Substitutions in a nanobody directed at a bacterial SET domain methyltransferase

The surface covered by the starting nanobody consists of short strands and neighbouring loops, where valine, alanine and tyrosine side chains lie among charged residues and accessible backbone groups. It belongs to the target, a SET domain-containing protein-lysine N-methyltransferase from Gammaproteobacteria. All structures and outcomes described here are computed predictions, not laboratory measurements.

Target sequence: MHIYRDVELEQGYHFPLEGNFVVAEREEGKGNAIYAANSYRRGEMIARFTGIILPYRTQHTLQLNTNIHLLDLSFVGYLAHSCSPNVFIDMQSFEVWALGDIDAQSALTMDYAATEDVLYRQFRCLCGSPNCRHWVTGRKEQINEQGLTYLQQRGYHG

Starting binder sequence: QVKLEESGGGSVQTGGSLRLTCAASGRTSNINLMGWFRQAPGKEREFVSGILSIPSKTGYADSVKGRFTISRDNAKNTVDLQMNSLKPEDTAIYYCAAGRGTLKLNKISTYNYWGQGTQVTVSS

Backbone model:
Amino acid sequence: MHIYRDVELEQGYHFPLEGNFVVAEREEGKGNAIYAANSYRRGEMIARFTGIILPYRTQHTLQLNTNIHLLDLSFVGYLAHSCSPNVFIDMQSFEVWALGDIDAQSALTMDYAATEDVLYRQFRCLCGSPNCRHWVTGRKEQINEQGLTYLQQRGYHG
Amino acid sequence: QVKLEESGGGSVQTGGSLRLTCAASGRTSNINLMGWFRQAPGKEREFVSGILSIPSKTGYADSVKGRFTISRDNAKNTVDLQMNSLKPEDTAIYYCAAGRGTLKLNKISTYNYWGQGTQVTVSS
């Protein structure tokens, strides 16, 4: 049974199976993440996704183009951010691809700036990567006042 | 619809052991987190132990660490709580609980389903 329970979907298109991807709330204010039950190799197509097309962004949308966003409350809309992500999201084909080997029971992470011009909400980054940006924005927006204050207080480049 | 049924409660003397079992039935594919809470008379319900399947993680309240062990059988959809070296302070109604998940296993608001509880009484 696929994770999109209220939608009848074609078999053979690799939609996520229920139980193979689960949402869990992370500790220390890191928010929710999708956890994969199985392992994946670098370059593997993990799953296809679907959702509801909206003319505005919300916390769980992914940008398709300048004006159109995909809402997914079951799978990709819950992917966590990392400055060194382990998945790539192809918004043209609605596919999730492994950027490296992913161990079973790992959180799936994407770089929100790879899809979003402007985030629904900018936030502090707790990903822990050596290249962490410490504050997360969309790719076409400036750091907001909260972000500038946060970076200054922590001694990061702002 | 998830139903949780506890078993294994009862009375023991200080230093004794009991094993609680919680069986989950119904639509269990959405259940990633299972745990045990307890409530003594006049006190708030408190976290005892939890187990998360994905990612795999267990947790215990400080008051029971080293004495209690939680385990899960995914094939049977059961969770056990082995309680050793029991003390009078462990006397309470023990509730099985389940939810979708959090890595902070003691966050009670993430447990959406609850059993009816089983009494554990530890006499001196």
């Amino acid at each position: 049974m696929h994770i999109y329970r209220d939608v009848e979907l074609e078999q053979g298109y690799h939609f996520p199976l229920e139980g193979n991807f689960v949402v869990a709330e992370r500790e220390e204010g890191k928010g929710n993440a999708i956890y994969a039950a199985n392992s994946y190799r670098r370059g593997e197509m993990i799953a296809r996704f679907t959702g509801i097309i909206l003319p505005y962004r919300t916390q769980h949308t992914l940008q398709l183009n300048t004006n159109i966003h995909l809402l997914d409350l079951s799978f990709v809309g819950y992917l966590a951010h990392s400055c060194s992500p382990n998945v790539f999201i192809d918004m043209q084909s609605f596919e999730v691809w492994a950027l490296g080997d992913i161990d079973a029971q790992s959180a799936l992470t994407m770089d929100y700036a790879a899809t979003e011009d402007v985030l629904y909400r900018q936030f502090r980054c707790l990903c822990g990567s050596p290249n962490c940006r410490h504050w997360v924005t969309g790719r076409k927006e400036q750091i907001n006042e909260q972000g500038l204050t946060y970076l200054q207080q922590r001694g990061y480049h702002g | 619809q998830v139903k949780l049924e506890e078993s294994g409660g009862g009375s023991v003397q200080t230093g004794g052991s009991l094993r609680l079992t919680c069986a989950a039935s119904g639509r269990t594919s959405n259940i990633n987190l299972m745990g045990w809470f307890r409530q003594a008379p006049g006190k708030e319900r408190e976290f005892v132990s939890g187990i998360l399947s994905i990612p795999s993680k267990t947790g215990y309240a400080d008051s029971v660490k080293g004495r209690f062990t939680i385990s899960r059988d995914n094939a049977k959809n059961t969770v056990d709580l082995q309680m050793n070296s029991l003390k009078p302070e462990d006397t309470a109604i023990y509730y099985c609980a389940a939810g979708r998940g959090t890595l902070k296993l003691n966050k009670i608001s993430t447990y959406n389903y609850w059993g009816q509880g089983t009494q554990v009484t530890v006499s001196s």

At the outset, the binder's CDR1 loop meets target Arg5 and Val22, and CDR2 rests on target Val22, Tyr35 and Ala37. CDR3 runs along the target from Glu25 to Glu27.

Together, N30Q in CDR1 and G101R and T102A in CDR3 are predicted to strengthen binding. Binder Gln30 hydrogen-bonds to target Arg5, which the shorter asparagine only grazes. Binder Arg101 gives up the glycine's backbone bond with target Glu25, but lies against target Val23 and Tyr78 and hydrogen-bonds to that tyrosine and the Leu73 backbone. Where binder Thr102 bonds to the target's Glu25 backbone, Ala102 pairs backbone to backbone with Val23 and Glu25 and touches Ala24. The pose shifts, and binder Lys104 gains a salt bridge to target Glu25 while binder Lys57 and Lys107 lose their salt bridges. No single substitution can be credited, and all three are carried forward.

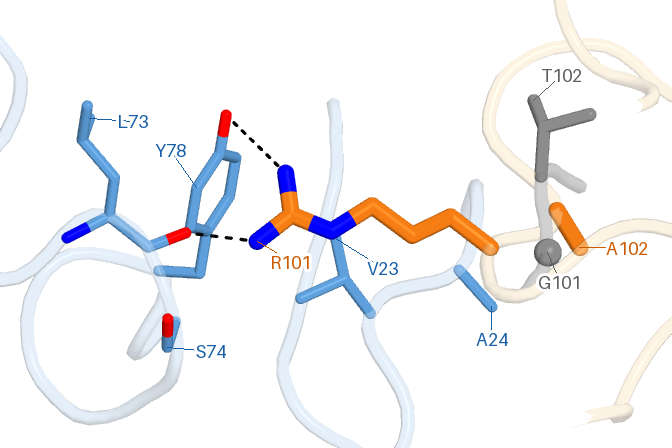
G101R and T102A near target Val23, Ala24, Leu73 and Tyr78, with the old binder laid onto the new pose, old side chains gray, new ones orange and target residues blue. Dashes in these pictures mark polar contacts in a single prediction; the discussion ignores those that don't recur across predictions.

Next to the best design so far, the R101F variant is predicted to bind far worse. It has no reliable modelled placement and is dropped. Phenylalanine offers bulk but cannot make the arginine side chain's hydrogen bonds near target Leu73 and Tyr78, which may explain the loss.

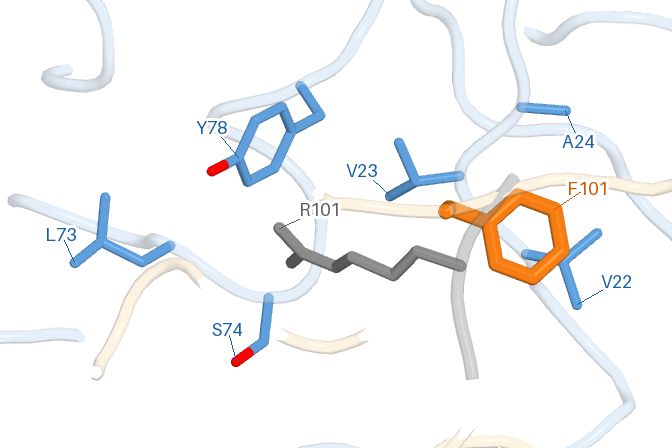
R101F beside target Val23, Leu73, Ser74 and Tyr78.

The L52I mutant is expected to bind about as avidly as the best design so far. Neither isomer makes a lasting target contact from this CDR2 position, although neighbouring Ser53 loses its backbone hydrogen bond to target Gln105. Leucine stays.

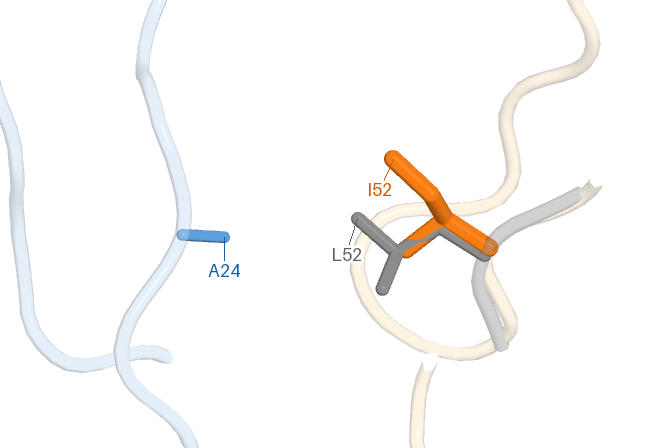
L52I beside target Ala24.

Combining Q30K, R101F and A102R is predicted to weaken binding greatly. The binder's contacts with target Arg5, Tyr78 and the Val23 to Glu25 strand give way to an uncertain pose, and the variant is discarded. Since R101F alone does similar damage, the other substitutions cannot be judged.

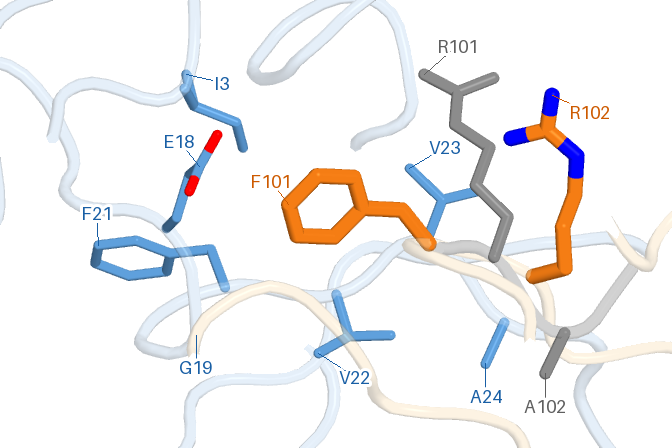
R101F and A102R laid onto the earlier pose, near target Glu18, Phe21, Val22 and Val23.

Compared with the best design so far, the variant with S53W in CDR2 and N106K in CDR3 is predicted to bind far worse. Beforehand, binder Ser53 makes a backbone hydrogen bond to target Gln105 and binder Asn106 has no stable partner. Afterwards no dependable complex emerges, so the cause is unresolved, and neither is kept.

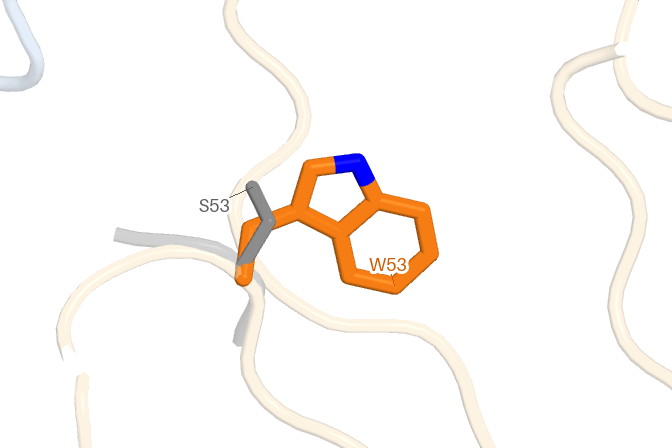
S53W, with no target residue close enough to be drawn.

The Q30G, R101I and A102T mutant is expected to bind much less avidly than the best design so far. Its pose is undefined, and it is set aside. Glycine and isoleucine lack the side-chain groups that bond to target Arg5, Leu73 and Tyr78, a plausible cause, though the return of threonine may also contribute.

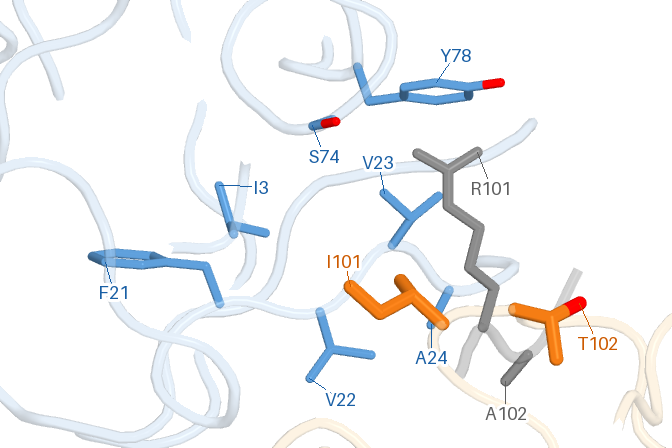
R101I and A102T laid onto the earlier pose, near target Val23, Ala24, Ser74 and Tyr78.

In CDR1, N32I is predicted to weaken binding and is not retained. Asparagine and isoleucine both rest against target Val22, so the contacts do not explain the difference. A hydrophobic neighbour evidently does not guarantee a gain from a more hydrophobic side chain.

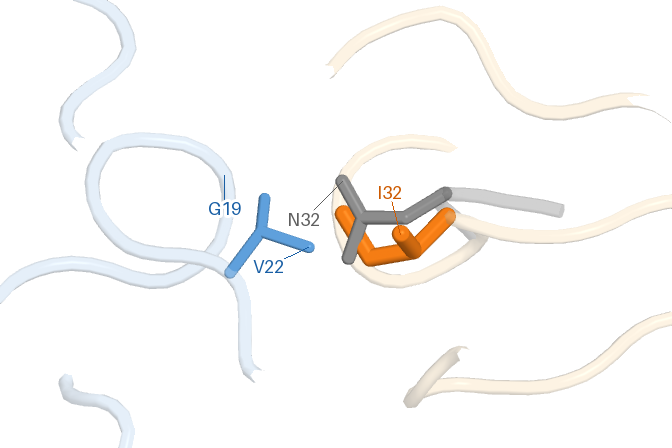
N32I beside target Gly19 and Val22.

Next to the best design so far, the K57R variant is predicted to bind better. In CDR2, lysine only brushes target Glu25, whereas arginine hydrogen-bonds to its backbone, probably helped by the reach of the guanidinium group. Binder Ser29 and Arg101 lose their respective hydrogen bonds to target Glu18 and Tyr78, yet K57R is carried forward.

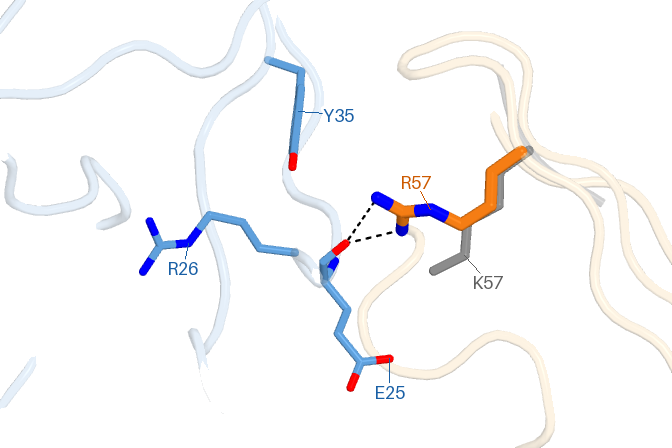
K57R beside target Glu25, Arg26 and Tyr35.

The N32T and A102P mutant is expected to bind far less avidly than the best design so far. It cannot be placed with confidence and is dropped. Proline has no amide hydrogen and could break the backbone pairing of binder Ala102 with target Val23 and Glu25, but N32T may also disturb the contact with target Val22.

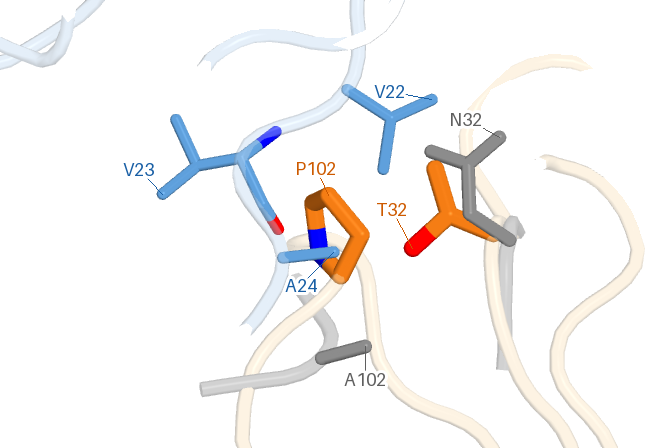
A102P and N32T laid onto the earlier pose, near target Val22, Val23 and Ala24.

In CDR2, R57F is predicted to weaken binding sharply and is rejected. No trustworthy pose remains. The ring cannot donate arginine's hydrogen bond to the target Glu25 backbone, but lysine is tolerated without that bond, so lost charge or awkward shape probably matters too.

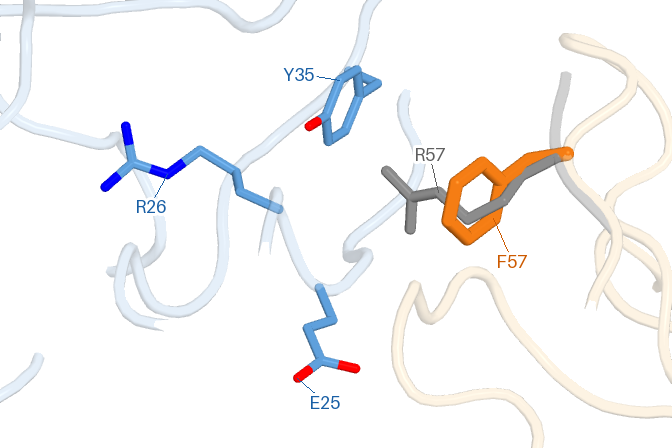
R57F laid onto the earlier pose, near target Glu25, Arg26 and Tyr35.

Against the best design so far, the L52I and S53R variant is predicted to bind better. Binder Arg53 hydrogen-bonds to the backbone of target Gly19, replacing serine's backbone bond to target Gln105, while binder Ile52 loses leucine's faint touch on target Ala24. Binder Ile54 now meets target Gln105, and the hydrogen bonds to target Glu18 and Tyr78 return. The earlier neutral result for L52I points to arginine as the likelier cause, and both substitutions are kept.

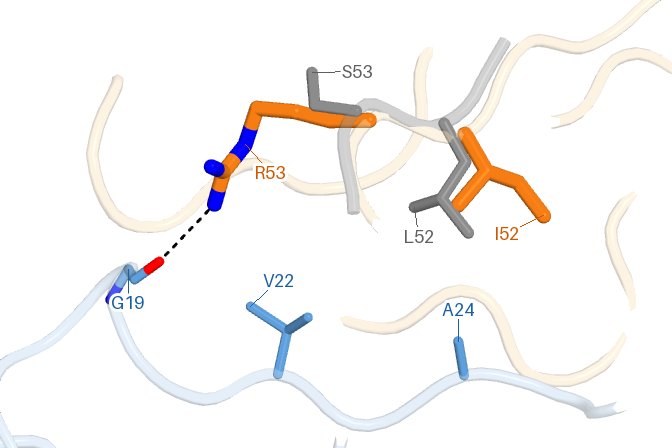
S53R and L52I beside target Gly19, Val22 and Ala24.

The N32D mutant is expected to bind much less avidly than the best design so far. Binder Asn32 sits against target Val22, whereas the aspartate variant finds no settled pose. The side chains are similar in size, which suggests a cost for placing negative charge against this nonpolar spot. Asparagine stays.

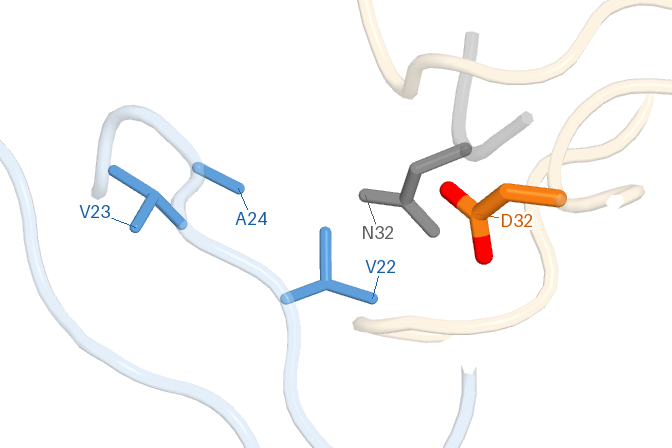
N32D beside target Val22, Val23 and Ala24.

In CDR3, L105M is predicted to strengthen binding and is carried forward. Neither leucine nor methionine touches the target consistently, so the contacts leave the gain unexplained.

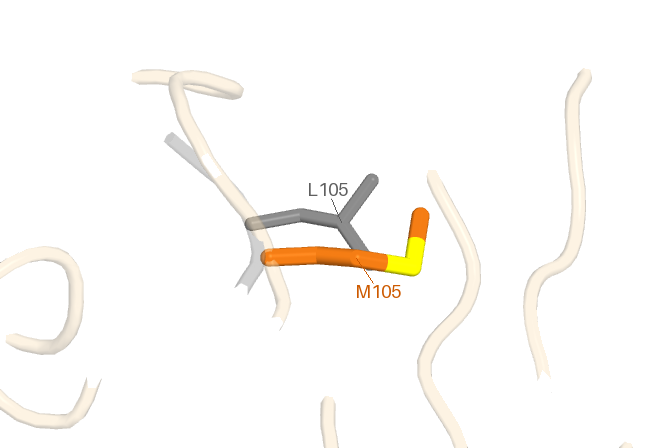
L105M, with no target residue near enough to be shown.

Next to the best design so far, the P55H variant in CDR2 is predicted to bind far worse. Histidine keeps proline's contact with target Tyr35 and adds a hydrogen bond to the target Glu25 backbone. However, binder Arg53, Ser56 and Arg57 all lose their hydrogen bonds to the target. Proline, which is retained, may hold the loop in the shape those bonds require.

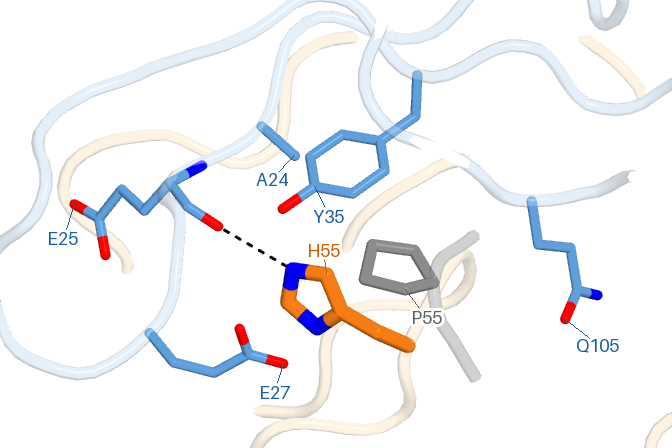
P55H beside target Glu25, Glu27, Tyr35 and Gln105.

The Q30S, R53W and R101Q mutant is expected to bind far less avidly than the best design so far. Binder Ser30 scarcely reaches target Arg5 and Glu18, both engaged by glutamine, and binder Trp53 loses the bond to target Gly19. Binder Gln101 preserves the contacts with target Val23 and Leu73 but not Tyr78. Any of these losses could contribute, and the variant is discarded.

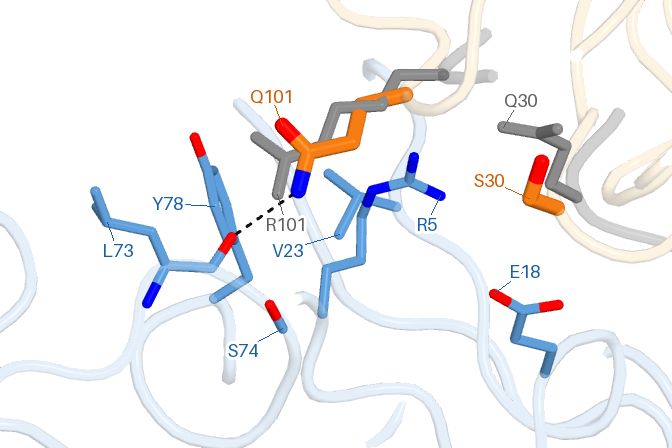
R101Q and Q30S beside target Arg5, Glu18, Val23, Leu73 and Tyr78.

Within CDR3, R101A, L103V and K104A together are predicted to weaken binding greatly. The pose becomes uncertain, and none is kept. The alanines remove the side chains that reach target Tyr78 and form the salt bridge with target Glu25, whereas binder Leu103 has only marginal contacts to lose. Their separate effects are unknown.

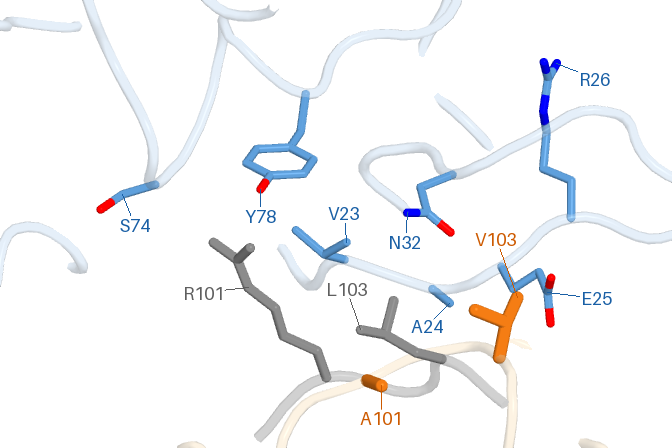
R101A and L103V laid onto the earlier pose, near target Val23, Glu25, Asn32 and Tyr78.

Compared with the best design so far, the R27Y variant in CDR1 is predicted to bind worse. Tyrosine removes a positive charge near target Arg5 and contacts target Met1 and Glu18, but the salt bridge to that glutamate becomes a hydrogen bond, and binder Ser29 loses its own bond to it. The charge pair seems to outweigh the nearby repulsion, and arginine stays.

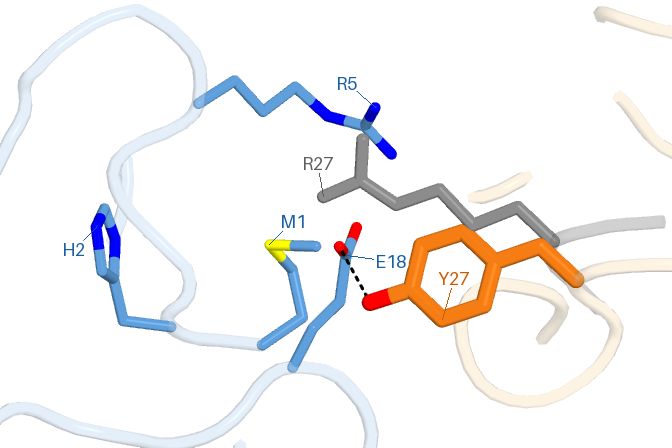
R27Y beside target Met1, His2, Arg5 and Glu18.

The best design overall carries N30Q, L52I, S53R, K57R, G101R, T102A and L105M. Its interface is modelled with confidence, and it is predicted to bind far better than the starting nanobody.

Final binder sequence: QVKLEESGGGSVQTGGSLRLTCAASGRTSQINLMGWFRQAPGKEREFVSGIIRIPSRTGYADSVKGRFTISRDNAKNTVDLQMNSLKPEDTAIYYCAAGRRALKMNKISTYNYWGQGTQVTVSS

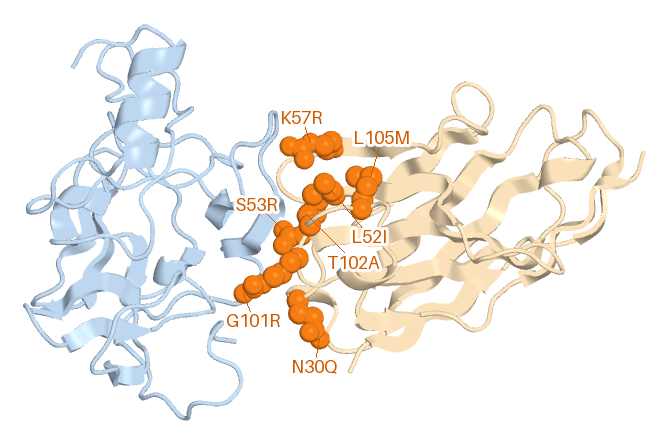
The whole final complex, with the target pale blue, the binder pale orange and side chains that differ from the start as orange spheres.

The predictions favor a binder that hydrogen-bonds to this target's exposed backbone while covering its nonpolar side chains. In CDR3, that means Arg101 reaching target Leu73 and Tyr78, a small Ala102 pairing with the target strand, and Lys104 opposite target Glu25, with methionine preferred at binder position 105 for reasons unclear. In CDR2, Arg53 and Arg57 bond to the target backbone at Gly19 and Glu25, while hydrophobic Ile54 and rigid Pro55 cover target Tyr35. In CDR1, Arg27, Ser29 and Gln30 supply polar partners for target Glu18 and Arg5, and a neutral Asn32 sits against target Val22. The predictions disfavor phenylalanine at binder positions 57 and 101, isoleucine or aspartate at 32, histidine at 55 and tyrosine at 27. Tryptophan at 53 and proline at 102 are also suspect, although each appears only alongside other substitutions.